# Substitutions in a minibinder against a DUF5615 protein

The surface covered by this 69-residue minibinder belongs to a bacterial DUF5615 domain-containing protein. It consists of one long helix, part of a neighboring helix, and a loop leading into a strand. No binding was measured: every structure and outcome here comes from computational prediction.

Target sequence: MKLLIDENISPIVTEHLRSLGYDVKSIRECCKGYDDEKVVEIALHEERTIITYDLDFGDLYRNFGVSSIILRLRTRNPAIAVKYLVSYLLIMKEHQIDMKGKLAVVTEGKIRTIG

Starting binder sequence: MSNLEMLRSLFRIFKRAIRRGDSYLLIDNIAGVLDDRLAIFPEDSEDMRRLKREVREALREYKRRRAAQ

Predicted structure:
């Protein structure tokens, strides 16, 4: 699974994911200030799943056929964010969940897929 | 996916990661989420209670081995 990390997510999350061997592109690194349309273009062309905190923007990404994972955690602490994100990515892989064109919402307690 | 199915799945992934010798970075992440889910509630099924006890025992053993290194 190839990932695209939204600009407002801490670089600590990006670095942790890369250390685990994930293919990660960070908007903060390449593409600061890109509007949502440009972010969607990158995600579609490179077949990346967008990671973001913003549920409203997740619906926008899904409407264009790009896959997204929304982190709806009680805190934005990067260590906690990456802990739950990684665990749920592993669960998705274990169950062969195809994220193509889907929105997943990750909380401390569960994953919910919309689409 | 039920809470029981999620916990079973994550526990299986945890045990497999240890068996394969995956990095401590990965295994510690999984262990942290498992640890967050160990509280026993009155509404928990017998299956869930048994699973949480198994997970707790496995986490205790992992932490013991981790500390010995």
């Amino acid at each position: 699974m190839k990932l695209l990390i939204d600009e407002n997510i801490s670089p600590i999350v990006t670095e942790h994911l890369r250390s685990l061997g994930y293919d990660v592109k960070s908007i903060r690194e390449c593409c600061k200030g890109y509007d949502d349309e440009k972010v969607v273009e990158i995600a579609l062309h490179e077949e990346r799943t967008i990671i973001t905190y913003d549920l409203d923007f997740g619906d926008l990404y899904r409407n264009f056929g790009v896959s997204s994972i929304i982190l709806r955690l009680r805190t934005r602490n990067p260590a906690i964010a990456v802990k739950y994100l990684v665990s749920y990515l592993l669960i998705m892989k274990e169950h062969q969940i195809d994220m193509k064109g889907k929105l997943a919402v990750v909380t401390e307690g569960k994953i919910r897929t919309i689409g | 996916m039920s809470n029981l199915e999620m916990l079973r799945s994550l526990f299986r992934i945890f045990k497999r990661a240890i068996r394969r010798g995956d990095s401590y970075l990965l295994i510690d992440n999984i262990a942290g989420v498992l640890d967050d889910r160990l509280a026993i509630f009155p509404e928990d099924s017998e299956d869930m209670r048994r699973l949480k006890r198994e997970v707790r025992e496995a986490l205790r053993e992992y932490k013991r081995r981790r500390a010995a290194q």

The long target helix presents Lys83, Tyr84, Ser87, Leu90, Ile91, Glu94 and His95. Target His16 and Leu20 lie on the neighboring helix, and Glu108 to Ile111 span the loop and strand. Binder helix 1 lies mainly over the stretch from Ser87 to His95, while helix 2 runs from His16 past Lys83 to the loop. Each step alters the working design, the highest-ranked sequence up to that point, and is compared with it.

## Helix 2 and the binder's N-terminus

Step 1 introduces G32S, and predicted affinity is much higher. Binder position 32, in helix 2, only grazes target Lys83 as either glycine or serine. Elsewhere, binder Met1 gains a backbone hydrogen bond with target Ile111, Met6 reaches target Gly109 and Ser9 meets target Ile91, while binder Asp36 loses its salt bridge to Lys83. The local contact explains little, but replacing a flexible glycine may steady the helix. G32S enters the working design.

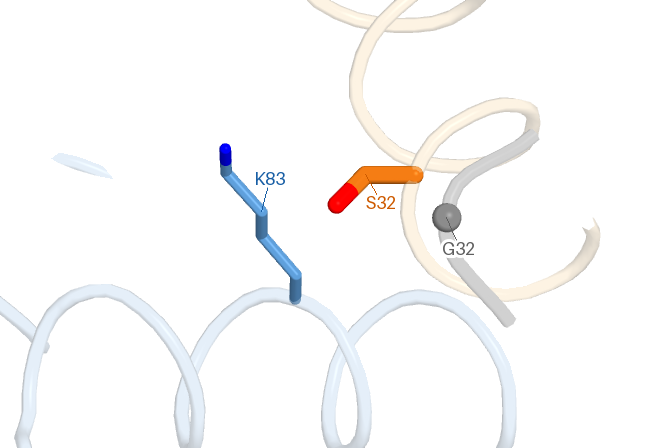
G32S beside target Lys83, with the old side chain in gray, the new one in orange and target residues in blue. The close-ups each come from a single predicted structure, whose polar contacts are dashed; the text goes by what most predictions agree on, which may be fewer bonds.

Step 2 pairs M1K with V33G, for a large predicted loss. Binder Met1, at the N-terminus, lies against target Ile91, His95 and Ile111, and Val33 in helix 2 rests on target Lys83, Tyr84 and Ser87. The variant cannot be placed reliably on the target, so its contacts are unknown. A charge on a largely nonpolar patch could be responsible, as could a glycine that removes packing and loosens the helix. Neither is kept.

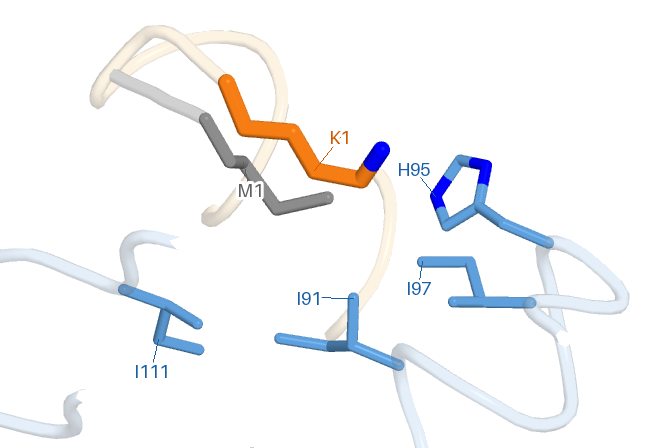
M1K with target Ile91, His95, Ile97 and Ile111.

## Along the long target helix

In step 3, S9T and R37W together are predicted to stabilize the complex. In binder helix 1, Thr9 retains the serine's hydrogen bond to target His95 and its contact with Ile91, and also touches Glu94. In helix 2, Trp37 preserves the arginine's hydrogen bond to the target Glu108 backbone while laying its ring against Tyr88 and Ile91. The binder's Asp36 regains its salt bridge and Phe41 meets target Gly109, though Met1 loses its backbone bond. Added nonpolar burial is a plausible cause, but the credit cannot be divided. Both are carried forward.

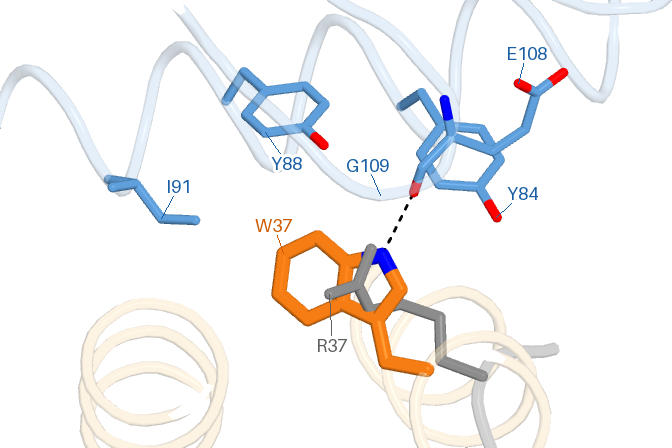
R37W among target Tyr84, Tyr88, Ile91, Glu108 and Gly109.

Step 4 combines L26K and D36A, both in helix 2, and underperforms badly in silico. Binder Leu26 rests against target Leu20, whereas lysine finds no lasting partner. Binder Ala36 still touches target Lys83 but gives up the aspartate's salt bridge there and its hydrogen bond to Tyr84. Binder Leu25 also leaves Leu20. Both a hydrophobic patch and a polar anchor are disturbed, and either may matter. The pair is dropped.

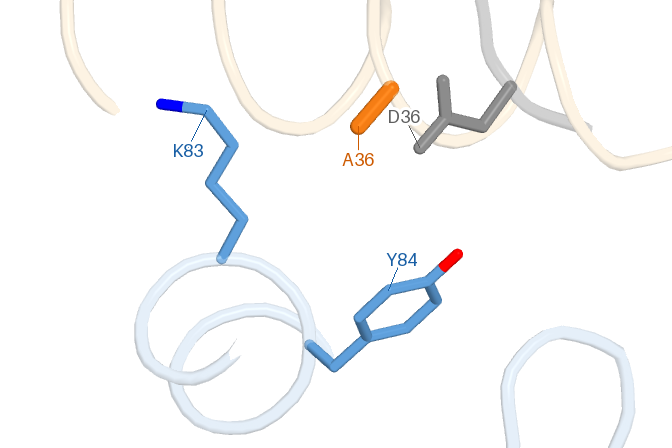
D36A next to target Lys83 and Tyr84.

With S32F in step 5, predicted affinity is essentially unchanged. Binder Ser32, which now donates or accepts a hydrogen bond at target Lys83, gives way to a ring lying against Ile80 and Lys83. Binder Asp36 loses its salt bridge, while Asn29 gains hydrogen bonds to target His16 and Ser87. These changes may roughly cancel, and serine stays.

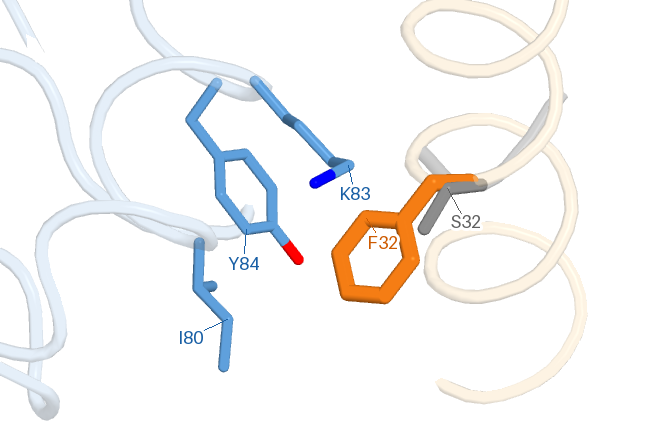
S32F near target Ile80, Lys83 and Tyr84.

Step 6, L10K with I40V, is predicted to be very harmful. Binder Leu10 in helix 1 sits against target Ser87 and Ile91. Lysine keeps those contacts and adds hydrogen bonds to Ser87, but probably pays heavily for burying its charge. At the end of helix 2, binder Ile40 only brushes target Tyr84 and Glu108, and valine falls out of contact. Position 10 is the likelier cause, though it is not isolated. Both are discarded.

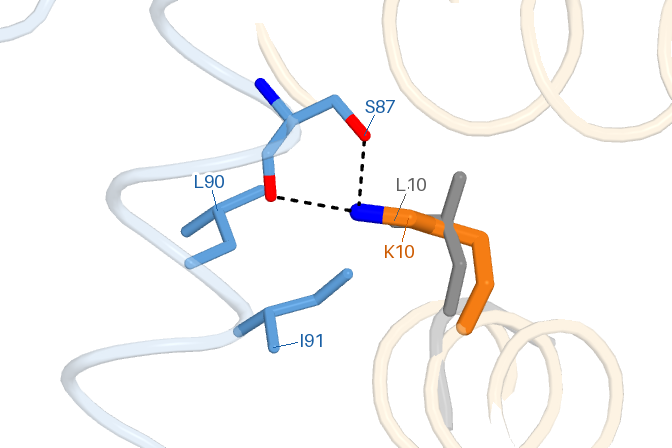
L10K against target Ser87, Leu90 and Ile91.

## Around the target's loop and strand

Step 7 makes M6L and W37M, and predicted affinity is lower. Binder Met6 in helix 1 reaches target Tyr88 and Lys110, whereas leucine contacts Ile91 instead. Binder Met37 merely skims target Gly109, without the tryptophan's packing against Tyr88 and Ile91 or its bond to the Glu108 backbone. Losing a ring that supplies both kinds of contact could explain the result, although M6L may contribute. The working design is unchanged.

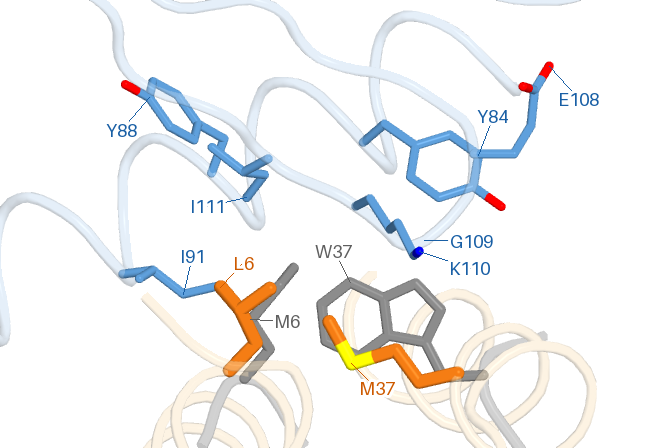
M6L and W37M with target Tyr88, Ile91 and Glu108 to Ile111.

In step 8, D36N and F41L are predicted to be harmless. Binder Asn36 keeps the hydrogen bond to target Tyr84 but cannot form the salt bridge with Lys83. In the loop after helix 2, binder Leu41 makes only glancing contact with target Gly109, where phenylalanine sits more firmly. Neither the salt bridge nor that ring appears essential. With no gain, the pair is not adopted.

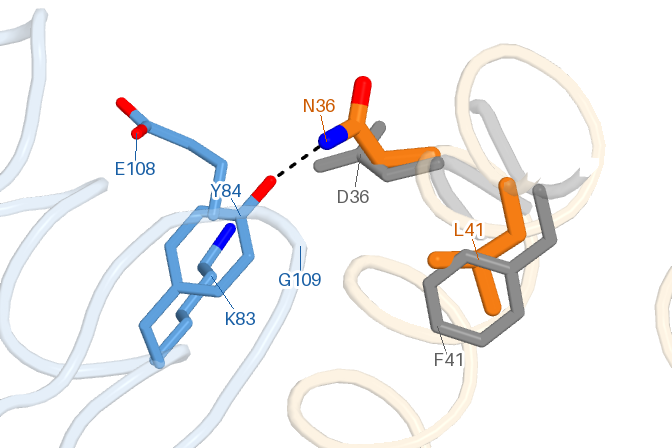
D36N and F41L near target Lys83, Tyr84, Glu108 and Gly109.

Step 9 tries N3M with F41K and brings no appreciable predicted change. Early in helix 1, binder Met3 settles against target Gly109, which asparagine hardly reaches. Binder Lys41 gives up the phenylalanine's contact with that same glycine, and Trp37 slips off target Ile91. One contact may replace another at this tolerant edge. Neither substitution is retained.

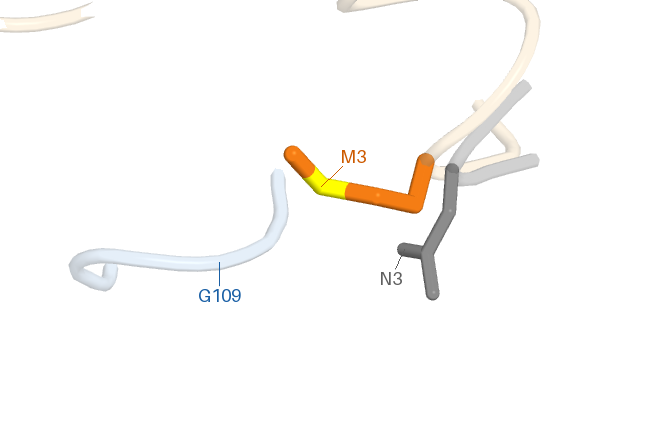
N3M beside target Gly109.

## The center of the interface

V33L, alone in step 10, is predicted to destabilize the complex. Binder Leu33 touches the same target residues as valine: Lys83, Tyr84 and Ser87. However, binder Leu10 loses contact with Ser87, and Asp36 no longer nestles against Tyr84. The longer side chain seems to displace its neighbors, suggesting a site with little spare room. Valine remains.

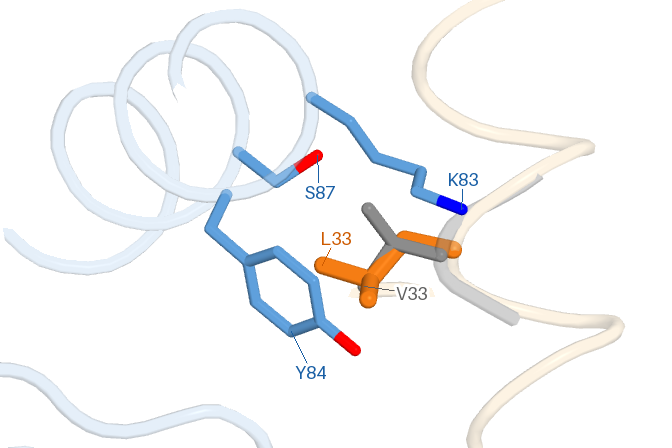
V33L against target Lys83, Tyr84 and Ser87.

Step 11 joins L10F to N29D, and predicted affinity is far lower. Binder Phe10 adds target Leu90 to the leucine's contacts with Ser87 and Ile91. In helix 2, binder Asp29 still touches target Lys83 but trades the asparagine's bond to that residue's backbone for one to His16. Binder Met1 and Thr9 both lose target Ile91, and Met6 loses Lys110. The bulky ring may wedge helix 1 away, though the new charge could also be costly. Both are set aside.

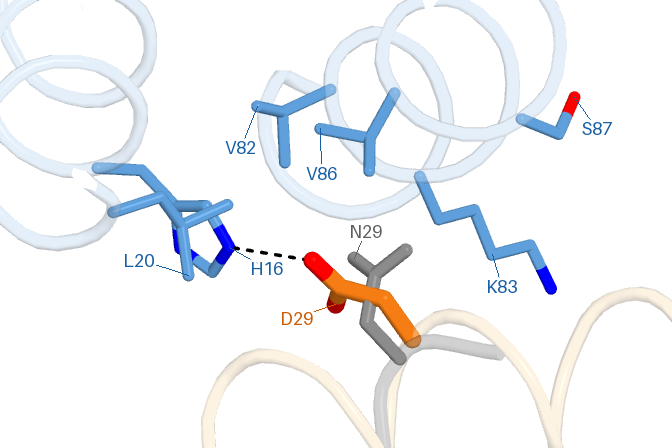
N29D among target His16, Leu20, Val82, Lys83, Val86 and Ser87.

## The early turns of both binder helices

Step 12 places E5P in helix 1, with a neutral predicted effect. Neither glutamate nor proline at binder position 5 holds a persistent contact with the target in this comparison. Proline often disrupts helices, but it may be tolerated so near the start of one. Glutamate stays.

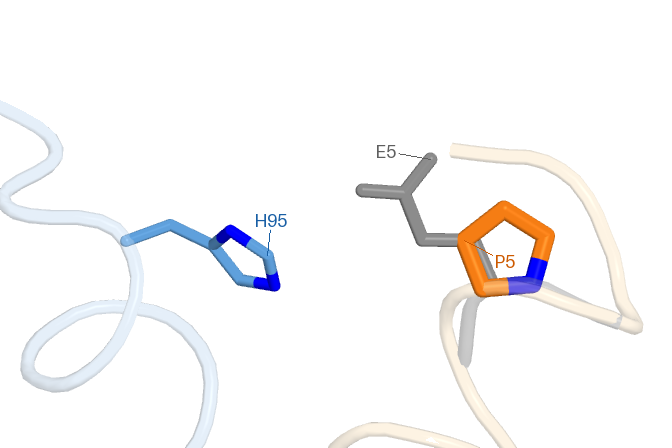
E5P near target His95.

M6I, in step 13, performs about as well in silico as the working design. Binder Met6 lies against target Tyr88 and Lys110, while isoleucine only lightly contacts Tyr88, Ile91 and Gly109. Binder Asn29 picks up hydrogen bonds to target His16 and Ser87. The methionine's particular contacts appear dispensable, but the substitution offers no advantage and is left out.

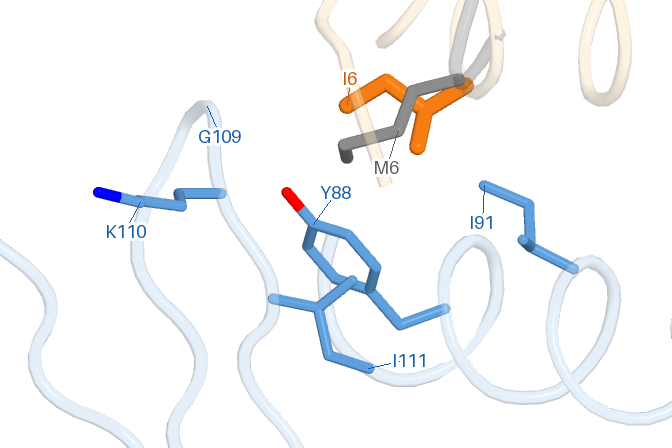
M6I with target Tyr88, Ile91, Gly109, Lys110 and Ile111.

Step 14 introduces N29P and yields a predicted gain. Binder Pro29 keeps the contact with target Lys83 but lacks the asparagine's hydrogen bond to its backbone. Binder Leu25 leaves target Leu20 and forms a backbone hydrogen bond with His16, and Met6 loses target Lys110. These contacts do not clearly account for the gain. Proline may hold the early part of helix 2 in a suitable shape. N29P joins the working design.

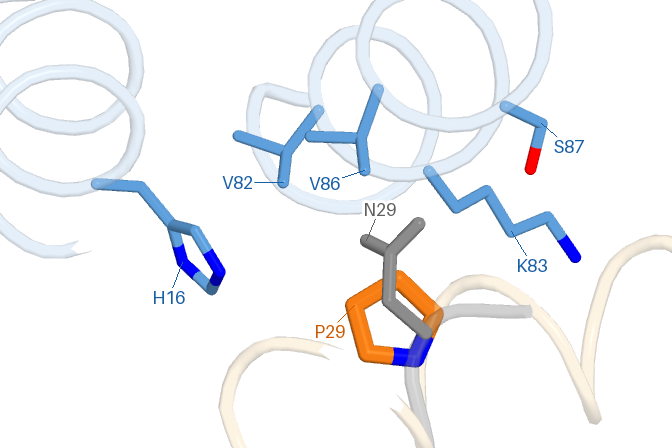
N29P among target His16, Val82, Lys83, Val86 and Ser87.

## The flanks of helix 2 and the target's Glu94–His95 edge

Step 15 combines L25A and W37R, which are jointly predicted to be harmful. Binder Ala25 retains the backbone hydrogen bond to target His16. Binder Arg37 still bonds to the target Glu108 backbone but loses the ring's contacts with Tyr88 and Ile91. The binder's Asp36 also loses packing against target Tyr84, and Phe41 leaves Gly109. As in step 7, a loss accompanies removal of tryptophan, which suggests that the ring matters, although a second substitution is again present. Neither is kept.

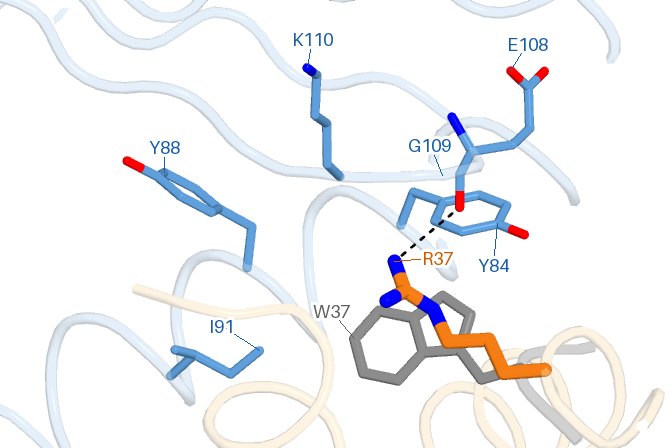
W37R with target Tyr84, Tyr88, Ile91, Glu108, Gly109 and Lys110.

After R12D in step 16, predicted affinity holds level. Binder Arg12 in helix 1 forms a salt bridge with target Glu94, while aspartate makes no sustained contact. An exposed ion pair competes with water and may be worth little, particularly as binder Arg16 also pairs with Glu94. Arg12 is retained.

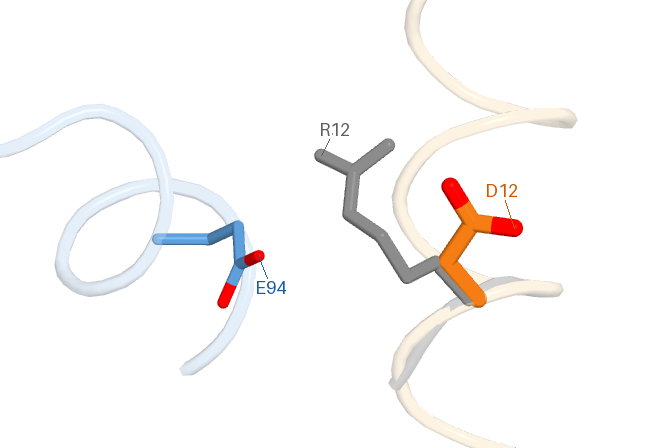
R12D near target Glu94.

Step 17 tests S32Y, for neither a predicted gain nor a loss. Binder Tyr32 exchanges the serine's hydrogen bond to target Lys83 for ring contacts with Ile80 and Lys83. Binder Asp36 loses its salt bridge, while Met6 meets target Tyr88 and Lys110 and Pro29 reaches target Val86. As with phenylalanine, a ring fits without evident benefit, so serine is kept.

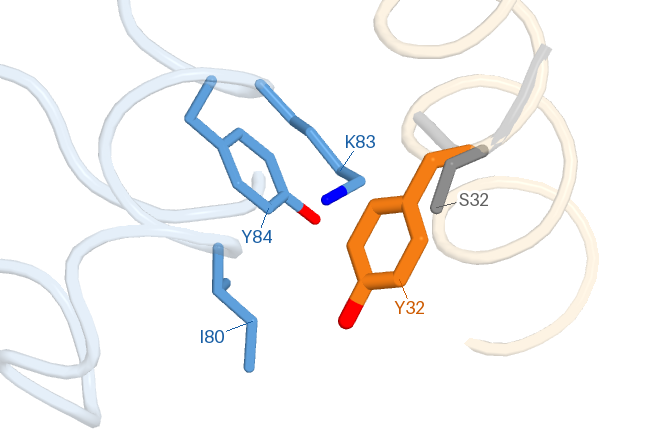
S32Y near target Ile80, Lys83 and Tyr84.

E5K, in step 18, is predicted to be harmless. Binder Glu5 now leans against target His95, and lysine does the same. The contact seems indifferent to charge, as might be expected at an exposed rim. The working design stays as it is.

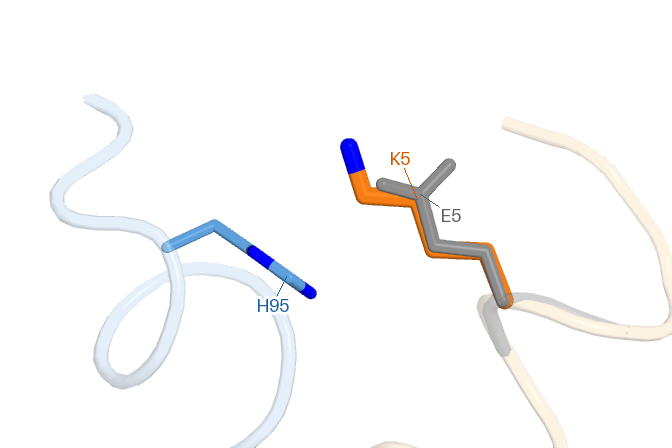
E5K beside target His95.

Step 19 pairs E5R with R12Y and leaves predicted affinity about the same. Binder Arg5 adds a hydrogen bond to the existing contact with target His95. Binder Tyr12 lies against target Glu94 in place of the salt bridge. Both positions again look permissive, and neither substitution is adopted.

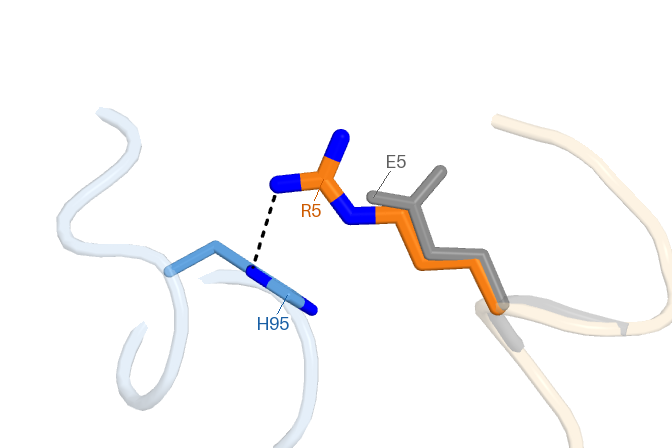
E5R beside target His95.

## What the predictions favor

The best design overall is the one from step 14, carrying S9T, N29P, G32S and R37W. Its modelled interface is confident, and its predicted affinity is much higher than that of the starting binder.

Final binder sequence: MSNLEMLRTLFRIFKRAIRRGDSYLLIDPIASVLDDWLAIFPEDSEDMRRLKREVREALREYKRRRAAQ

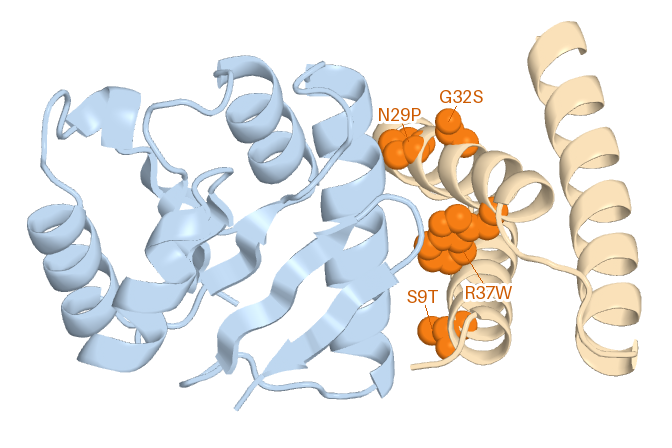
The whole final complex, with the target in pale blue, the binder in pale orange and side chains that differ from the start as orange spheres.

The predictions favor a closely fitted nonpolar core along the long target helix. Binder Leu10 and Val33 flank target Ser87, and Ile13 and Ile30, both untested, cover target Leu90. Moderate size appears to suit this core: leucine at 33 underperforms alone, while glycine at 33 and lysine or phenylalanine at 10 each occur in pairs with large predicted losses. Similar paired evidence favors keeping binder Met1 and Leu26 hydrophobic, over target Ile91 and Leu20 respectively.

At binder position 37, the models favor tryptophan, which covers target Tyr88 and Ile91 while bonding to the Glu108 backbone. It arrives together with Thr9, which bonds to target His95. Near target Lys83, proline is preferred to asparagine at binder position 29, and glycine is best avoided at 32, where serine and aromatic residues fare alike. Binder position 36 accepts aspartate or asparagine, both of which bond to target Tyr84.

Binder positions 3, 5, 12 and 41 tolerate varied chemistry, and individual salt bridges appear to count for little. The predictions chiefly argue against placing charge on the nonpolar contacts, crowding the core and adding glycine to helix 2.